The site on the cyanophage baseplate Pam3 plug gp18 domain-containing protein, from Enterobacteriaceae, posed a mixed chemical problem. Nonpolar side chains lay beside an acidic loop and exposed backbone, so a binder had to cover greasy surface while replacing the hydrogen bonds that polar groups make with water.

Target sequence: MIVIPLNSEPNQSLTITLDSVEHSLTIKEAGGSMVMTIVRDGKTIISNTRLLSGTLIVPYTYLEAGNFIFLTDDEEMPYYTKFDRQVLLYVSAAELEQYR

The starting binder was a 126-residue nanobody: EVQLVESGGGLVQPGGSLRLSCAASGRTSRIVRMAWYRQAPGKGRELVAGILIRGSIRYADSVKGRFTISRDNAKNTLYLQMNSLRPEDTAVYYCAAQVFGPFILTNWKEEAFDYWGQGTLVTVSS

Computed backbone of the complex, before any changes:
Amino acid sequence: MIVIPLNSEPNQSLTITLDSVEHSLTIKEAGGSMVMTIVRDGKTIISNTRLLSGTLIVPYTYLEAGNFIFLTDDEEMPYYTKFDRQVLLYVSAAELEQYR
Amino acid sequence: EVQLVESGGGLVQPGGSLRLSCAASGRTSRIVRMAWYRQAPGKGRELVAGILIRGSIRYADSVKGRFTISRDNAKNTLYLQMNSLRPEDTAVYYCAAQVFGPFILTNWKEEAFDYWGQGTLVTVSS
């Protein structure tokens, strides 16, 4: 598992290589919650999808690929002012297979 | 499977210090949270300190400024440095771990933790 570095900013984008594939991650504040866009290998996987805590972010339709999960405290929702203590994880496809 | 084994408990005078260790073995790469809990005689377990994988650290109010939680990922070992110990710190101390799953509880309650150690006794008395 890899921790994705996030800033405590209402809008941010980063490019990161995960499982030898380039990812572009965009995280924005929208109406009191955070939304995320993921571009994997030039293809949009999710767009402006509301972030939840404790559940896989990418739908199961992308089997055999890695996924993301947000971890928070006390069941609070992901929010940029709290990113210093909240964690976005990447879990590789290989690691996901070990959990099945 | 994850196995947790605590060590470092013992008898200590008030104001003294102890360092607890929790060795994790098995599929430790799945661990996303670790915590120390304690249970005094006749009481339920209570959270002492917790650590989110490479993230936030949480302390019970009664131990803030006296206890320090840390984790050595290379050794798969969780530590609790306990300073300025008081008689009310007397308890069995348990190590707990939450492992990754596609849906997990995001809190510090006992039900969020999948694996528990056998405990190590800390006695603080004159």

All structures and effects on binding described here came from computation, and none was measured. Residues are numbered sequentially along each chain, not by an antibody scheme.

The first mutant carried M34S, at a CDR1 methionine with no stable target contact. With this substitution, predicted affinity rose, and the mutant became the current lead. Ser34 made no stable contact either, so the contacts did not explain the gain.

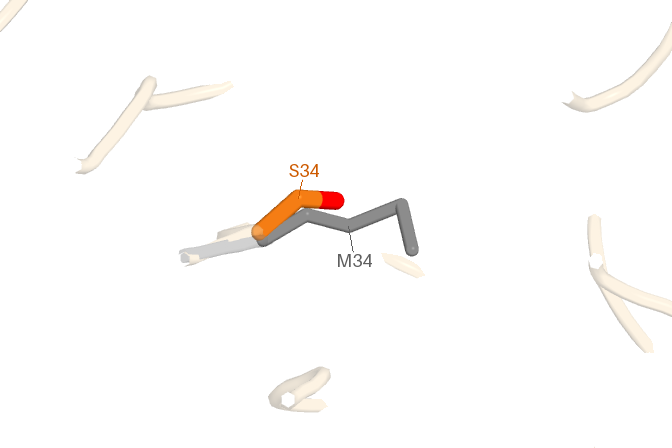
M34S, with the old side chain gray and the new one orange; target residues, blue in close-ups, are too distant to appear here. Each close-up shows one of several predicted models, with close polar atoms joined by dashes; only those that persist from model to model count as bonds in the text.

G55P replaced a CDR2 glycine that grazed target Arg85 and Val87, and W108L a CDR3 tryptophan that lay against target Asp73 and hydrogen-bonded to it. The mutant showed a large predicted loss in affinity relative to the current lead. Neither new residue engaged the target, and binder Ser56 and Pro102 lost backbone hydrogen bonds. A stiffened CDR2 or the missing indole could have been responsible.

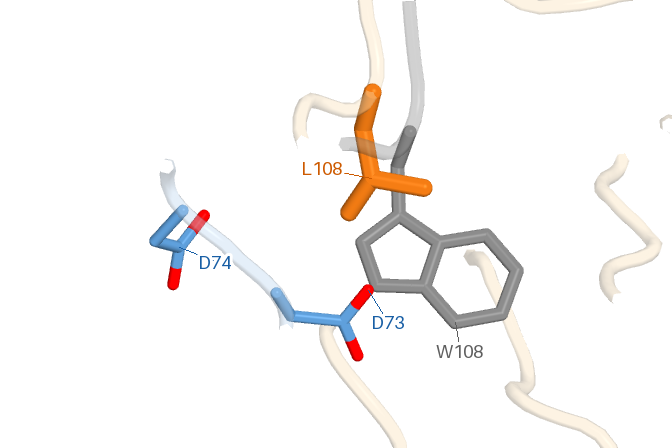
W108L beside target Asp73 and Asp74.

V32I enlarged a CDR1 valine that rested against target Met1 and Leu71. It appeared to impair modelled binding. Ile32 kept both partners, but binder Arg33 lost its salt bridge to target Asp73, and binder Pro102 lost its hold on target Leu56. The extra carbon may have nudged neighbouring loops out of place.

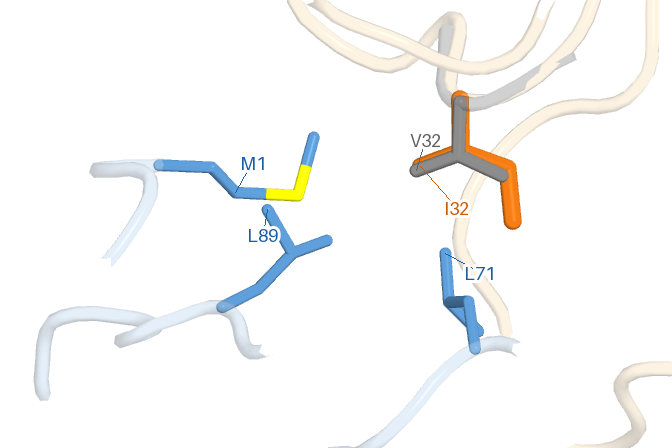
V32I with target Met1, Leu71 and Leu89.

G55W, at the lightly engaged CDR2 glycine, came with T106Q and N107Y in CDR3. Thr106 had hydrogen-bonded to target Ser53 and the backbone of target Asp74 and Glu75, and Asn107 to that same glutamate. With these substitutions, predicted affinity fell. Trp55 reached target Val3 and Val87, Gln106 bonded to target Thr72, and Tyr107 leaned on target Glu75. However, binder Arg33 and Ser56 lost polar links to target Asp73, suggesting that the added bulk displaced useful interactions.

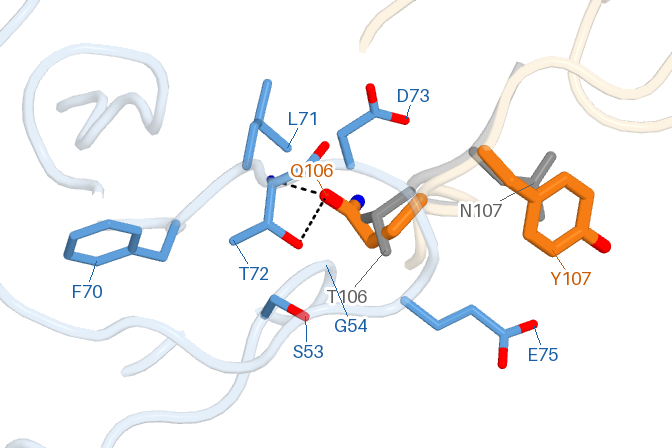
T106Q and N107Y among target Ser53, Thr72, Asp73 and Glu75.

S29I, I53F and N107K altered one position in each CDR. Ser29 had brushed target Met1, Ile53 had touched target Leu89, and Asn107 had bonded to target Glu75. Computed affinity ended far below that of the current lead. Ile29 remained peripheral, Phe53 added target Val3, and Lys107 formed a salt bridge with target Glu75, but binder Arg33 and Ser56 lost hydrogen bonds. The new charge pair apparently could not offset disruption elsewhere.

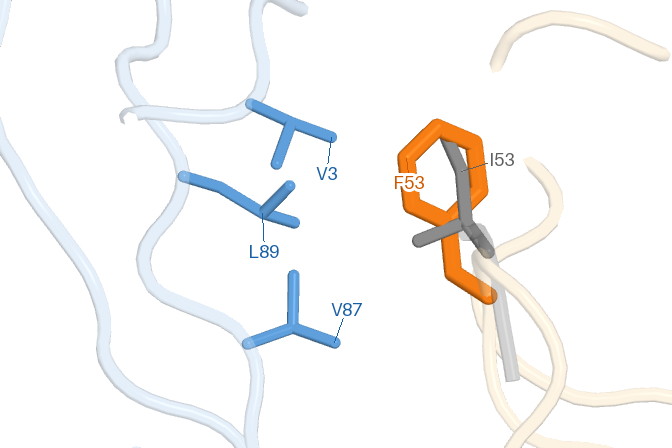
I53F near target Val3, Val87 and Leu89.

I104H and W108R both fell in CDR3. Ile104 had contacted target Leu71 and shared a backbone hydrogen bond with target Gly54, while Trp108 had held target Asp73. The pair appeared to impair modelled binding severely. Neither replacement kept a stable contact, and binder Pro102 and Phe103 also came away. Histidine probably suited the nonpolar surface poorly, and arginine found no salt bridge despite the nearby acids.

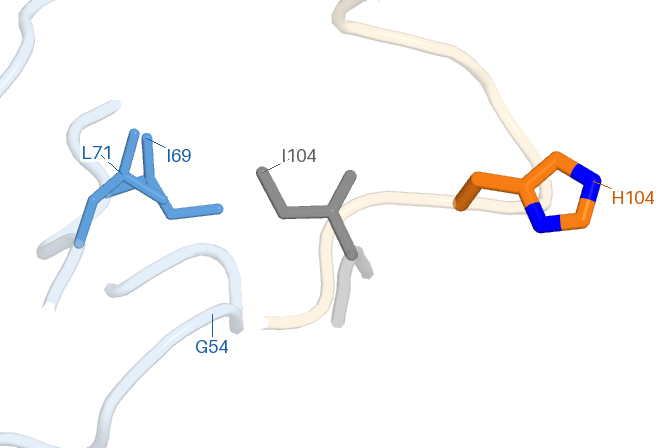
I104H with target Gly54, Ile69 and Leu71.

The next mutant combined R30L, I104V and L105P. Arg30 in CDR1 had lain against target Tyr99 and hydrogen-bonded to it, Ile104 had met target Gly54 and Leu71, and Leu105 had no regular partner. With these changes, predicted affinity stayed about level, and the current lead was retained. Leu30 still touched target Tyr99, Val104 kept the backbone bond and added target Ile69, and Pro105 remained free. Binder Pro102 lost target Leu56, so gains and losses may have cancelled.

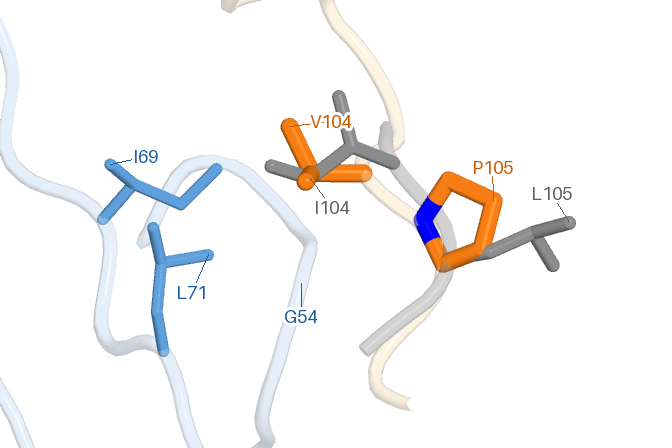
I104V and L105P with target Gly54, Ile69 and Leu71.

I104V returned alongside R30S, which removed the arginine bonded to target Tyr99, and R54N, at a CDR2 arginine resting on target Val3. This mutant showed a predicted gain in affinity and became the current lead. Ser30 stayed against target Tyr99, and Val104 again reached target Ile69. Asn54 touched target Val87 and hydrogen-bonded to the backbone of target Gln86. A short amide plausibly fitted there better than arginine, though its contribution was not isolated.

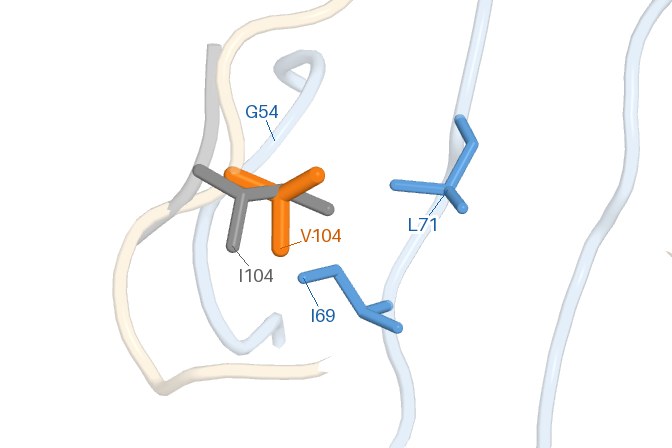
I104V beside target Gly54, Ile69 and Leu71.

F103R and Y-for-W at 108, written W108Y, replaced two CDR3 aromatics: Phe103 had lain on target Thr55, and Trp108 had hydrogen-bonded to target Asp73. Together they appeared to improve modelled binding, and both were carried forward. Arg103 and Tyr108 sat against the same respective partners, while binder Thr106 exchanged its hydrogen bond to target Ser53 for one to target Thr72. CDR3 may have settled more comfortably along the acidic loop.

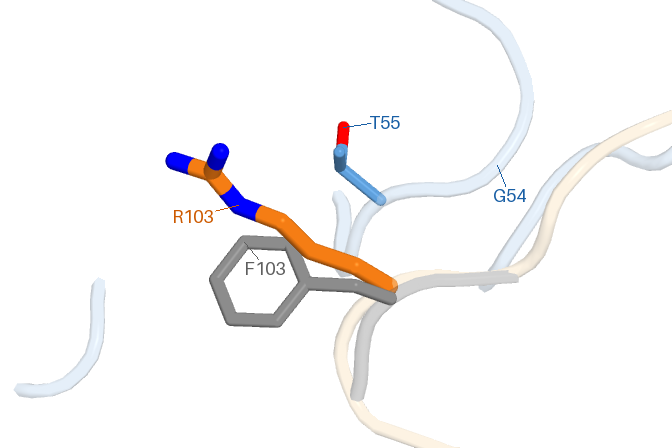
F103R next to target Gly54 and Thr55.

I31A trimmed a CDR1 residue that grazed target Met1, T106N replaced the threonine bonded to target Thr72, and Y108F removed the hydroxyl from the ring on target Asp73. With these substitutions, predicted affinity dropped sharply. Ala31 lost contact, Phe108 kept its partner, and Asn106 bonded to target Ser53, Phe70 and Thr72. Binder Leu52 and Ile53 lost some packing, however, so richer hydrogen bonding in CDR3 may have come at the expense of CDR2.

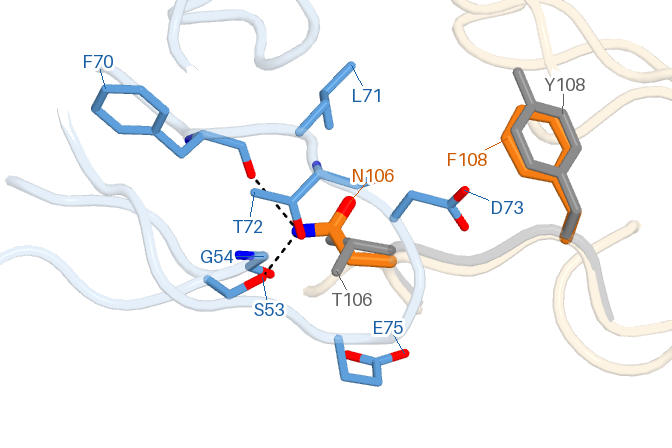
T106N and Y108F among target Ser53, Phe70, Thr72, Asp73 and Glu75.

S30F, N54R and R103Y revisited previously changed positions. Ser30 had skimmed target Met1 and Tyr99, Asn54 had engaged target Val3, Gln86 and Val87, and Arg103 had touched target Thr55. The mutant showed a large computed loss against the current lead. Phe30 met target Glu95 and Gln98, and Tyr103 stayed on target Thr55. Arg54 kept only target Val3, and binder Ile53 lost packing, consistent with a poorer CDR2 fit.

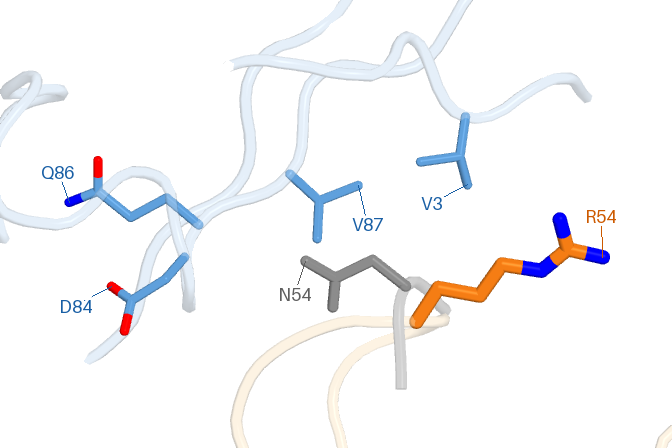
N54R with target Val3, Asp84, Gln86 and Val87.

S56D, F100Y and L105K came next. Ser56 had rested on target Arg85, Leu105 had grazed target Glu75, and Phe100 in CDR3 had nestled among target Met1, Leu56, Ile69, Val91, Leu96 and Tyr99. The combination appeared to weaken predicted binding. All three replacements kept their neighbours, and Asp56 gained no salt bridge. The contacts offered little explanation, although burying a hydroxyl in that nonpolar pocket could have been costly.

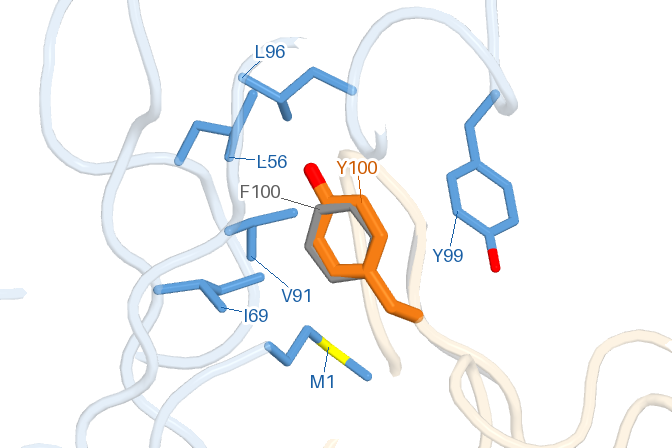
F100Y amid target Met1, Leu56, Ile69, Val91, Leu96 and Tyr99.

R103M removed the arginine on target Thr55, and V104Y the valine that bonded to target Gly54 and contacted target Ile69 and Leu71. With this pair, expected affinity fell steeply. Both new residues merely brushed target Gly54, and binder Arg58 lost its salt bridge to target Asp74. Tyrosine was probably too large for the space that valine had occupied.

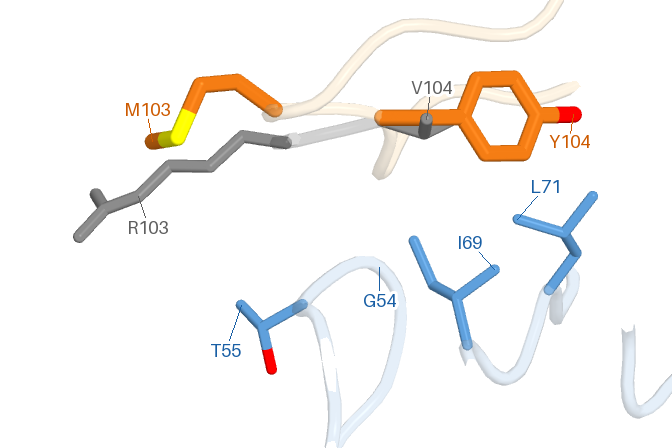
V104Y and R103M near target Gly54, Thr55, Ile69 and Leu71.

Another mutant placed V104Y between P102N and L105H. Pro102 had shared a backbone hydrogen bond with target Leu56, Val104 had held target Gly54, Ile69 and Leu71, and Leu105 had skimmed target Glu75. Predicted affinity was far lower than for the current lead. Asn102 disengaged, His105 stayed marginal, and Tyr104 touched only target Gly54, without the backbone bond. The repeated loss pointed toward tyrosine, although it was never tested alone.

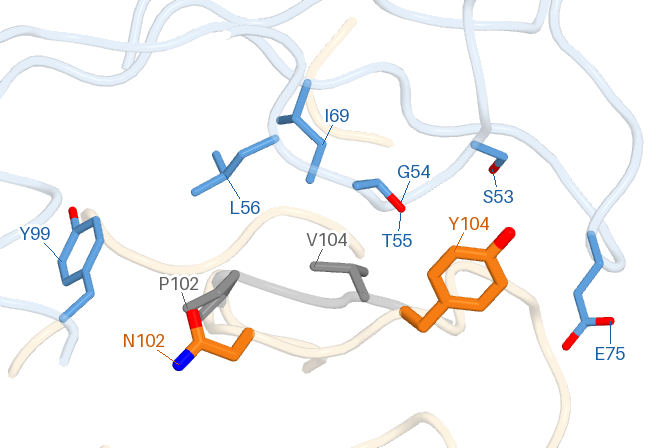
V104Y and P102N with target Gly54, Thr55, Leu56, Ile69 and Tyr99.

R27D reversed the charge of a CDR1 arginine hydrogen-bonded to target Gln98, while I53L reshaped a side chain lying across target Val3, Val87 and Leu89. The pair appeared to impair computed binding. Asp27 only grazed target Gln98, and Leu53 no longer reached target Val87. Either the shorter reach or the shifted branch could have accounted for the loss.

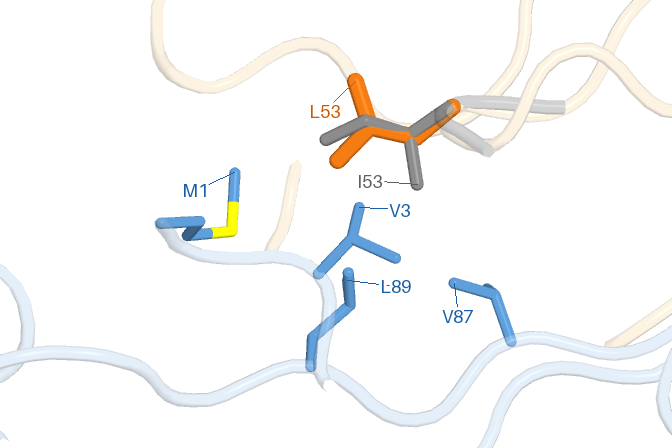
I53L beside target Met1, Val3, Val87 and Leu89.

R58K in CDR2 was combined with G101K and L105P in CDR3. Arg58 had formed salt bridges with target Asp73 and Asp74, whereas Gly101 had only brushed target Ile69, and Leu105 target Glu75. With these substitutions, predicted affinity increased, and the mutant became the current lead. Lys58 kept both salt bridges and also pressed against target Asp73, Lys101 lay on target Tyr99, and Pro105 stayed peripheral. Added packing or a proline-stiffened loop may have helped.

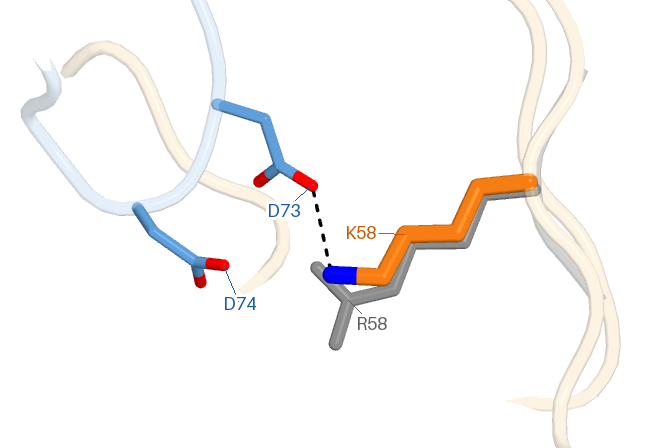
R58K with target Asp73 and Asp74.

R27Y, V104L and N107R followed. Arg27 had by then only grazed target Gln98, Val104 had held target Gly54, Ile69 and Leu71, and Asn107 had bonded to target Glu75. The mutant showed a predicted loss relative to the current lead. Tyr27 made no stable contact, Leu104 kept the valine's partners, and Arg107 formed a salt bridge with target Glu75. Binder Leu52 lost target Val87 and binder Thr106 rearranged its bonds, perhaps to accommodate the larger side chains.

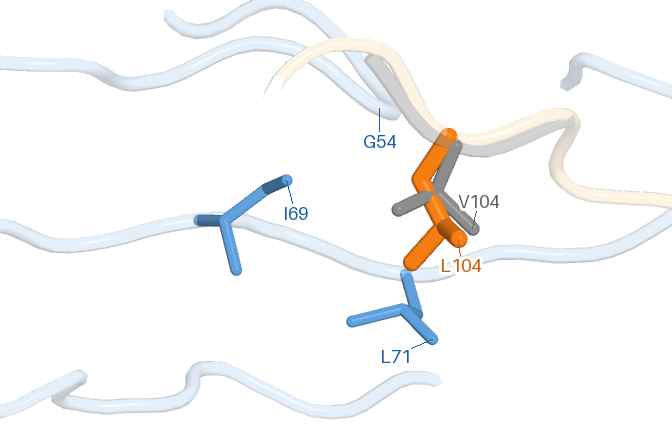
V104L near target Gly54, Ile69 and Leu71.

The best design overall carried R30S, M34S, R54N, R58K, G101K, F103R, I104V, L105P and W108Y. It was predicted to bind far better than the starting nanobody, with a confidently modelled interface.

Final sequence: EVQLVESGGGLVQPGGSLRLSCAASGRTSSIVRSAWYRQAPGKGRELVAGILINGSIKYADSVKGRFTISRDNAKNTLYLQMNSLRPEDTAVYYCAAQVFKPRVPTNYKEEAFDYWGQGTLVTVSS

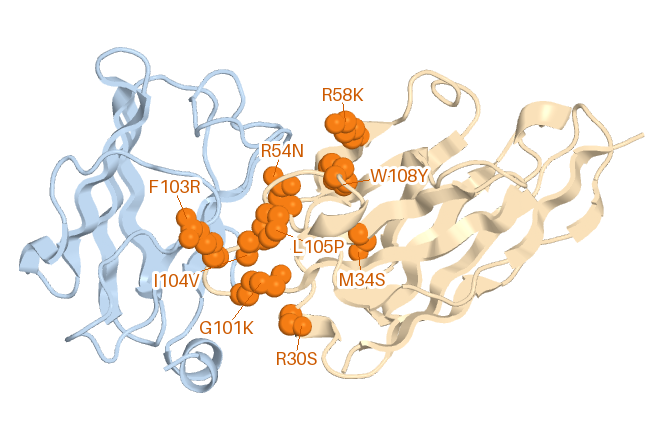
The final complex, with the target pale blue, the binder pale orange and side chains that differ from the start as orange spheres.

The predictions favored closely fitted nonpolar side chains on the binder: Phe100 in the target pocket that included Ile69, Val91 and Leu96, Val104 on target Ile69 and Leu71, Val32 on target Met1 and Leu71, and Leu52 and Ile53 around target Val87. Backbone groups mattered too, with binder Val104 bonding to target Gly54 and binder Asn54 to target Gln86. Along the target's acidic loop, the preferred binder offered a cation at 58, compact hydrogen-bonding residues at 106 and 107, and tyrosine at 108.

The predictions disfavored isoleucine at binder position 32 and, in combined substitutions, rings at 104, tyrosine at 100, replacements for Ile53 or Thr106, and leucine or arginine at 108. Mutants that gained a salt bridge at 107 still lost predicted affinity, so the models favored preserving the fit of neighbouring loops over adding an attractive contact at their expense.